Q: The target is a bacterial plasmid stabilization protein: MDIFNVRMTQAATDDLEDISDKLREQIISDIRSLSINPFPSRSGIKKLKGFKPPLYRLRSGDYRVLYRIENNTVTIMRAIDRKELERIIKRLKL

The starting binder is a nanobody, numbered sequentially along its chain: QVQLVESGGGMVQPGGSLRLSCAASGKILILYGMSWVRRAPGKGPEWVSDITPLTDTTYYADSVKGRFTISRDNAKNTLYLQMNSLKPEDTALYYCVKINVGPFGPSYSWGQGTQVTVSS

The two are predicted to dock like this:
């Protein structure tokens, strides 16, 4: 059933601890889909431009889950508000 | 920080069943790897079972496979160990363990333990 192993960074764990219970449950449900298919599709996954190694983004309501794929492992890097992601991307394009 | 409180231990005859519970406060358990570890009289700690963060993949020591089931209830923030077909060799103090992620590798938070005694 699961094709990919999903792992958490400390930063992603901290992000999720600070999110309300209802929103956290939805984000976790969406993250679980990455164990089946973590690649870009119609499901709200995009490859973010300008990152090496590649950085992917999963949409979950107003939150964005940033992750990387290496072999059969999906490493969850962050789970942050879309406005914070926009800020981070903007700073990096300077 | 996190408090882990085990319950559900007791005395049971061989072949019986028990369900251990581990209630957590302070941290959201689904975000962490969790383990059951036991210490039998006169022996060191023995790993029993693991459950992975988020995806709930489970692993078991050979000595308990097919008899024990680890699970968690995310709404109740509680970890379980269902123990069936219990044997005298399963007699031990059972601990709930949270696996912490840190800069120097994993560290562990332990509960106080709950005693399981399997005897005639």
């Amino acid at each position: 059933m699961d094709i990919f192993n999903v792992r958490m960074t400390q930063a992603a764990t901290d992000d999720l601890e600070d999110i309300s219970d209802k929103l956290r449950e939805q984000i976790i449900s969406d993250i679980r889909s990455l164990s089946i298919n973590p690649f870009p599709s119609r499901s709200g996954i995009k490859k973010l431009k300008g990152f090496k190694p590649p950085l992917y983004r999963l949409r979950s309501g107003d939150y964005r889950v940033l992750y990387r794929i290496e072999n059969n492992t999906v490493t969850i890097m962050r789970a942050i508000d879309r406005k914070e992601l926009e800020r981070i991307i903007k700073r990096l394009k300077l | 920080q996190v408090q882990l409180v085990e319950s559900g231990g007791g005395m049971v005859q061989p072949g019986g069943s028990l369900r251990l519970s581990c209630a957590a406060s302070g941290k959201i358990l689904i975000l962490y790897g969790m383990s059951w570890v036991r210490r039998a009289p006169g022996k060191g700690p023995e790993w029993v079972s693991d459950i992975t963060p988020l995806t709930d993949t489970t692993y078991y020591a050979d000595s308990v496979k097919g008899r024990f089931t680890i699970s968690r209830d995310n709404a109740k923030n509680t970890l379980y160990l269902q123990m069936n077909s219990l044997k005298p060799e399963d007699t031990a103090l059972y601990y709930c363990v949270k696996i912490n992620v840190g800069p120097f590798g994993p560290s562990y938070s332990w509960g106080q333990g709950t005693q399981v005694t399997v005897s005639s």

A: Every structure and binding outcome discussed here is a computed prediction, not a measurement.

Q: What does Ile30→Phe do in the binder's CDR1?

A: It makes a poorer predicted binder than the starting design. Ile30 rests against the target's Ile28, a pairing of two aliphatic side chains. With phenylalanine the model cannot place the binder reliably, so there are no new contacts to inspect. The larger, rigid ring may fit this spot badly.

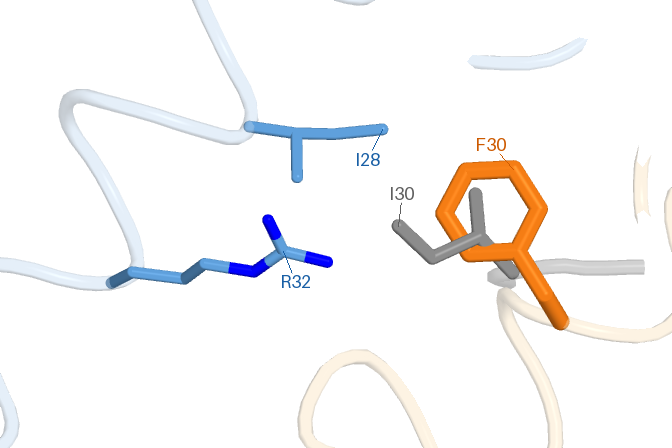
Ile30→Phe, with the old side chain in gray, the new one in orange, and target residues Ile28 and Arg32 in blue. The close-ups each come from a single predicted structure, whose polar contacts are dashed; only those that persist from model to model count as bonds in the text.

Q: How about Lys27→Asn, in the same loop?

A: Computed binding goes down. Lys27 only grazes the target's Glu17, yet the shorter, neutral asparagine leaves the binding arrangement uncertain. So faint a contact does little to explain the loss.

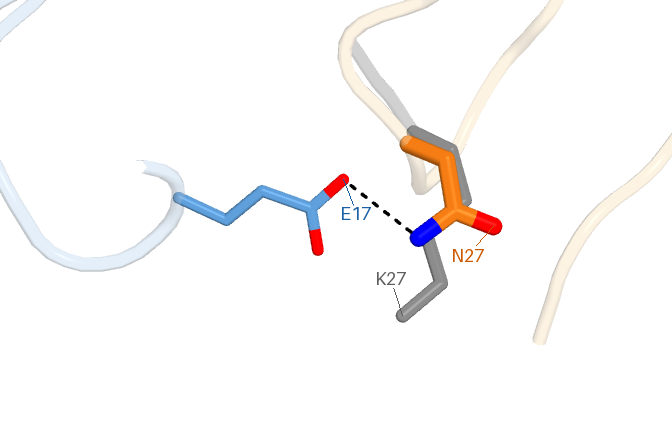
Lys27→Asn beside the target's Glu17.

Q: And Tyr32→Phe, also in CDR1?

A: This variant is predicted to bind worse than the start. Tyr32 lies against the target's Thr13 and forms a hydrogen bond to its Glu17. Phenylalanine keeps the ring but lacks the hydroxyl, and no dependable complex emerges, which suggests that the hydrogen bond matters.

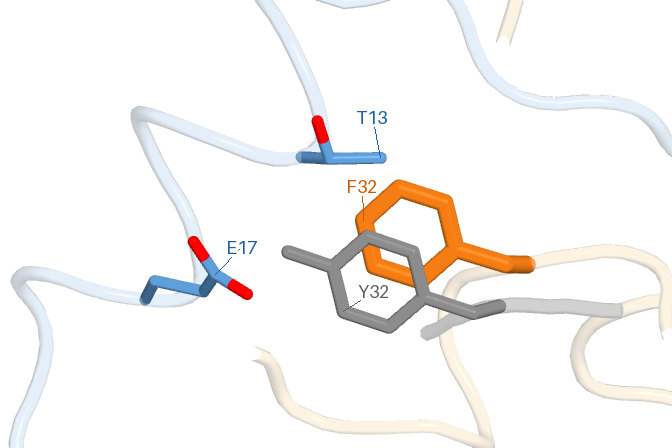
Tyr32→Phe with target residues Thr13 and Glu17.

Q: What happens with Leu54→Glu in CDR2?

A: Predicted affinity decreases. Leu54 nestles against the target's Met8 and Ile28, while its backbone forms a hydrogen bond to the target's Arg32. The glutamate variant has no convincing placement, plausibly because burying a charge among hydrophobic side chains is costly, even with an arginine nearby.

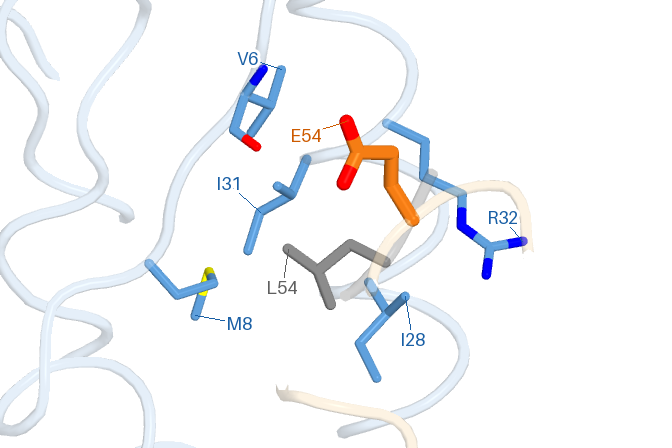
Leu54→Glu among target residues Met8, Ile28, Ile31 and Arg32.

Q: How does Lys27→Phe compare with the start?

A: It is less likely to bind, by the model. A flexible, charged side chain at the edge of the target's Glu17 becomes a neutral ring, and the binder's position becomes unclear. Losing the positive charge could contribute, as it could with asparagine.

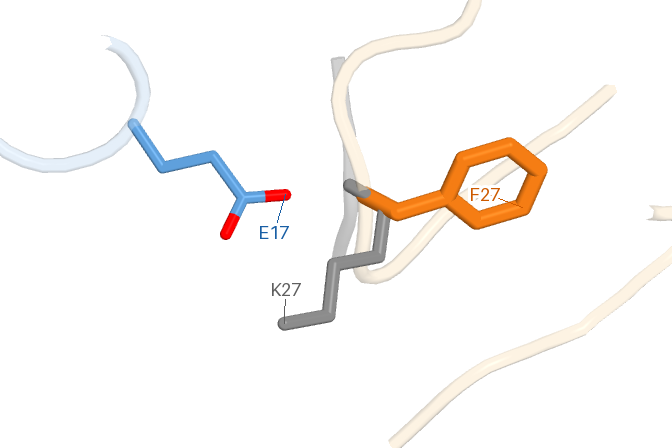
Lys27→Phe near the target's Glu17.

Q: What about Tyr32→Gly?

A: The result is a poorer predicted binder, so the starting design remains the current lead. Glycine removes both the ring that meets the target's Thr13 and the hydroxyl that reaches its Glu17, and it may also loosen CDR1. The model offers no trustworthy bound structure.

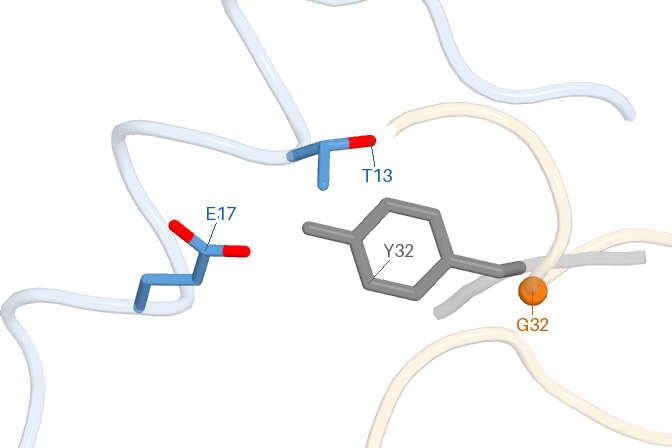
Tyr32→Gly alongside the target's Thr13 and Glu17.

Q: What comes of Leu54→Val?

A: Predicted affinity increases greatly, and this variant becomes the current lead. Valine keeps the contact with the target's Met8 and the backbone hydrogen bond to its Arg32, but touches the target's Ile31 in place of Ile28. The binder's Leu31 now meets that Ile28, and the binder's Pro53 settles against Met8. A salt bridge between binder Asp56 and target Arg32 is lost. A reasonable inference is that the shorter hydrophobic side chain lets both loops fit the nonpolar patch more closely, outweighing the lost charge pair.

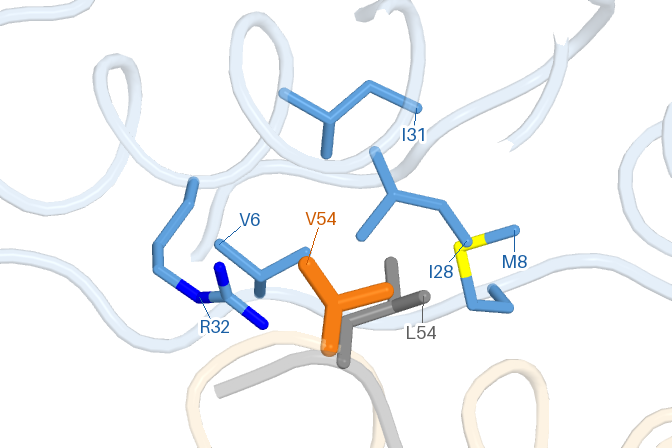
Leu54→Val among target residues Met8, Ile28, Ile31 and Arg32.

Q: With Val54 carried forward, what does Val101→Glu do in CDR3?

A: It gives a better predicted binder, so the current lead now carries both Val54 and Glu101. Val101 only brushes the target's Arg7, Met8 and Gln10, whereas glutamate forms a salt bridge with Arg7. Its greater reach and negative charge probably suit this basic neighbor, turning a marginal position into a useful one.

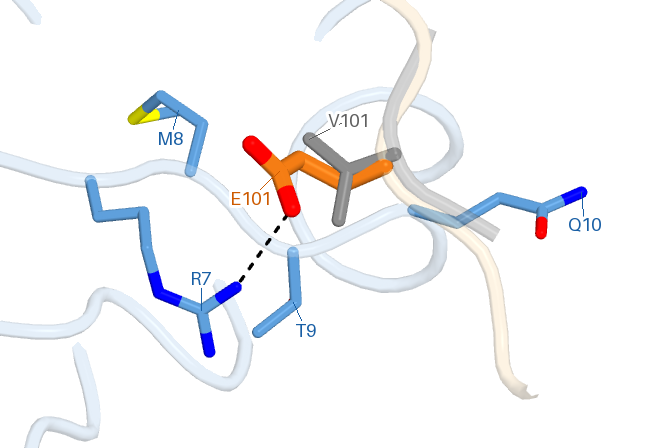
Val101→Glu with target residues Arg7, Met8, Thr9 and Gln10.

Q: How does Val54→Pro fare on that background?

A: It is predicted to bind worse. In the current lead, Val54 sits against the target's Met8, Ile31 and Arg32. Proline keeps the first two and the backbone hydrogen bond to Arg32, but exchanges packing against Arg32 for the target's Val6. Elsewhere, binder Leu31 meets target Arg24, binder Asp56 regains its salt bridge with Arg32, and binder Asn74 forms a hydrogen bond to target Glu25.

However, two contacts that arrived with valine disappear: Leu31 against the target's Ile28, and Pro53 against its Met8. This suggests that the hydrophobic fit is worth more than the added polar contacts, and that proline's constrained backbone disturbs it.

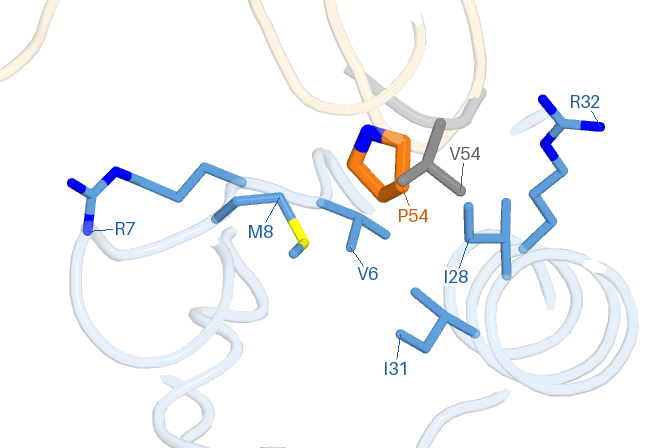
Val54→Pro with target residues Val6, Met8, Ile31 and Arg32.

Q: Back in CDR1, what is the effect of Lys27→Tyr?

A: Computed binding goes down sharply. Lysine's light touch on the target's Glu17 gives way to no consistent contact at all. Next door, the binder's Ile28 loses its backbone hydrogen bond to Glu17. Binder Leu31 also comes away from the target's Ile28, and Val54 stops packing against the target's Arg32, although binder Thr55 picks up a contact there. The damage seems indirect, perhaps through a shift in how CDR1 sits.

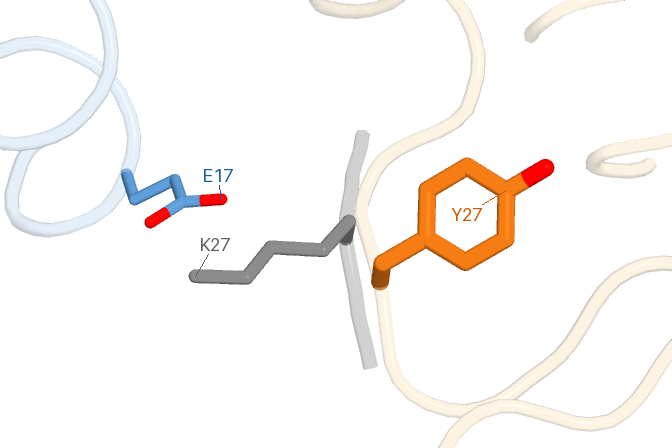
Lys27→Tyr beside the target's Glu17.

Q: And Lys27→Phe, now with Val54 and Glu101 present?

A: This is a far poorer predicted binder than the current lead. Phenylalanine skims the target's Glu17 much as lysine does, but the backbone hydrogen bond from the binder's Ile28 to Glu17 is again lost. Lysine may help hold this stretch of loop near the acidic residue, which would also fit the asparagine and tyrosine variants.

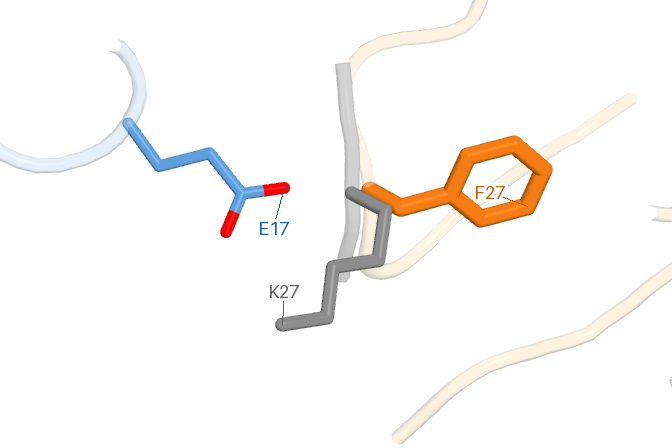
Lys27→Phe shown with the target's Glu17.

Q: What does the model make of Val54→Phe?

A: It finds the variant much less likely to bind. Valine fits against the target's Met8, Ile31 and Arg32, while phenylalanine yields no reliable arrangement of the two proteins. Since leucine also trails valine, limited room is a likely reason: being hydrophobic does not appear to be enough here.

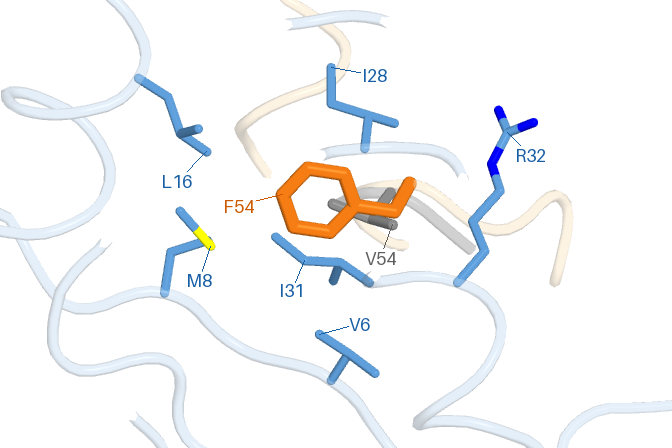
Val54→Phe among target residues Met8, Leu16, Ile28, Ile31 and Arg32.

Q: What about Ile28→Glu in the binder's CDR1?

A: Predicted affinity decreases steeply. The isoleucine lies against the target's Glu17 and Arg24, with a backbone hydrogen bond to Glu17. Glutamate preserves all of this and adds a salt bridge with Arg24, but it also brings a negative charge close to the target's Glu17 and Asp21. Repulsion from those acids probably outweighs the new attraction, so a charge has to be judged against all its neighbors.

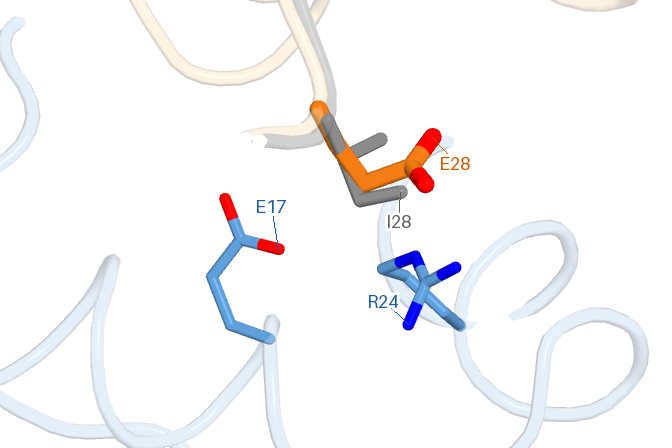
The binder's Ile28→Glu with target residues Glu17 and Arg24.

Q: How does Thr52→Asn in CDR2 turn out?

A: It is predicted to bind far worse. Thr52 has no lasting contact with the target, and asparagine only just reaches the target's Asn5. Nearby, the binder's Val54 loses its packing against the target's Arg32. These small differences do not fully explain so large a drop, though threonine may help shape the loop that presents Val54.

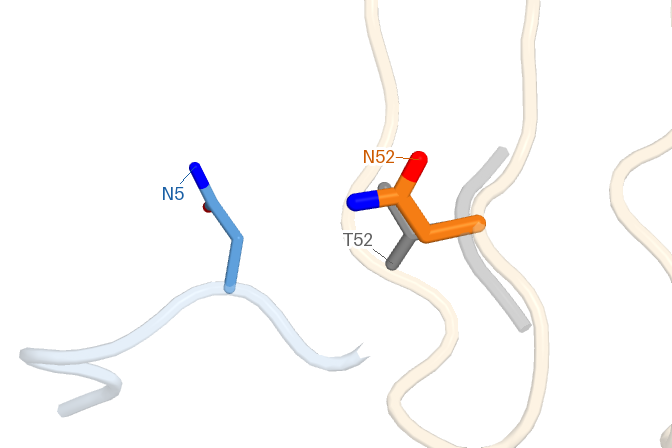
Thr52→Asn near the target's Asn5.

Q: What follows from Tyr32→His?

A: Computed binding goes down relative to the current lead. Histidine still rests against the target's Thr13 but does not make tyrosine's hydrogen bond to its Glu17, presumably because it is too short. Together with the phenylalanine and glycine variants, this points to a need for a hydrogen bond donor with tyrosine's reach.

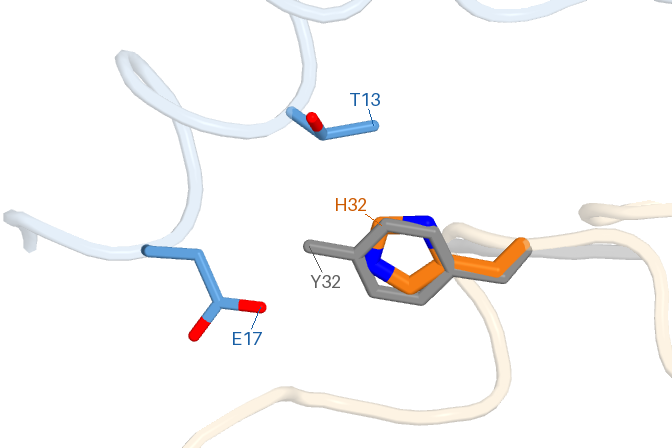
Tyr32→His with target residues Thr13 and Glu17.

Q: And Pro103→Leu in CDR3?

A: Predicted affinity is essentially unchanged, and the current lead keeps its proline. Both residues make only glancing contact with the target's Gln10, so this position seems to contribute little with either side chain.

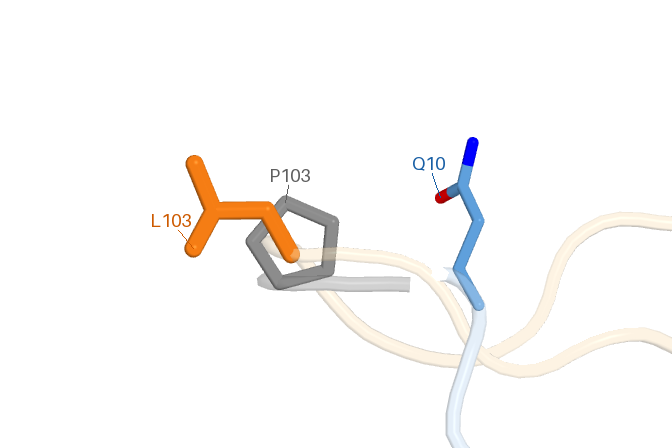
Pro103→Leu beside the target's Gln10.

Q: Which variant ranks highest overall?

A: The one carrying Leu54→Val and Val101→Glu. It is a far better predicted binder than the start, although the model is only moderately confident of its interface. Its sequence is: QVQLVESGGGMVQPGGSLRLSCAASGKILILYGMSWVRRAPGKGPEWVSDITPVTDTTYYADSVKGRFTISRDNAKNTLYLQMNSLKPEDTALYYCVKINEGPFGPSYSWGQGTQVTVSS

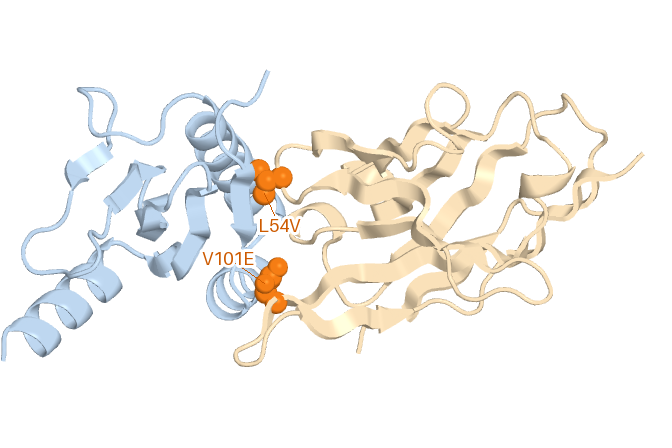
The whole final complex, with the target in pale blue, the binder in pale orange, and the side chains from Leu54→Val and Val101→Glu as orange spheres.

Q: So what does this target want from a binder?

A: The predictions favor a close aliphatic fit to the patch formed by the target's Met8, Leu16, Ile28 and Ile31. The binder covers it with Ile30, Leu31, Pro53 and Val54, and compact valine does best among the residues tried at position 54.

They also favor specific polar contacts around that patch. The target's Glu17 takes hydrogen bonds from Tyr32 and the backbone of the binder's Ile28, its Arg32 bonds to the backbone of Val54, and its Arg7 pairs with an acidic side chain at binder position 101. Binder Thr55 and Thr57 meet the target's Asp2, though no variant tests them. Lys27 and Thr52 are worth keeping in the binder despite making little direct contact.

The predictions disfavor a bulky ring at binder positions 30 and 54, glutamate or proline at 54, an acid at 28, and loss of the tyrosine hydroxyl at 32. An added salt bridge appears to help only when it leaves the hydrophobic fit intact and keeps like charges apart.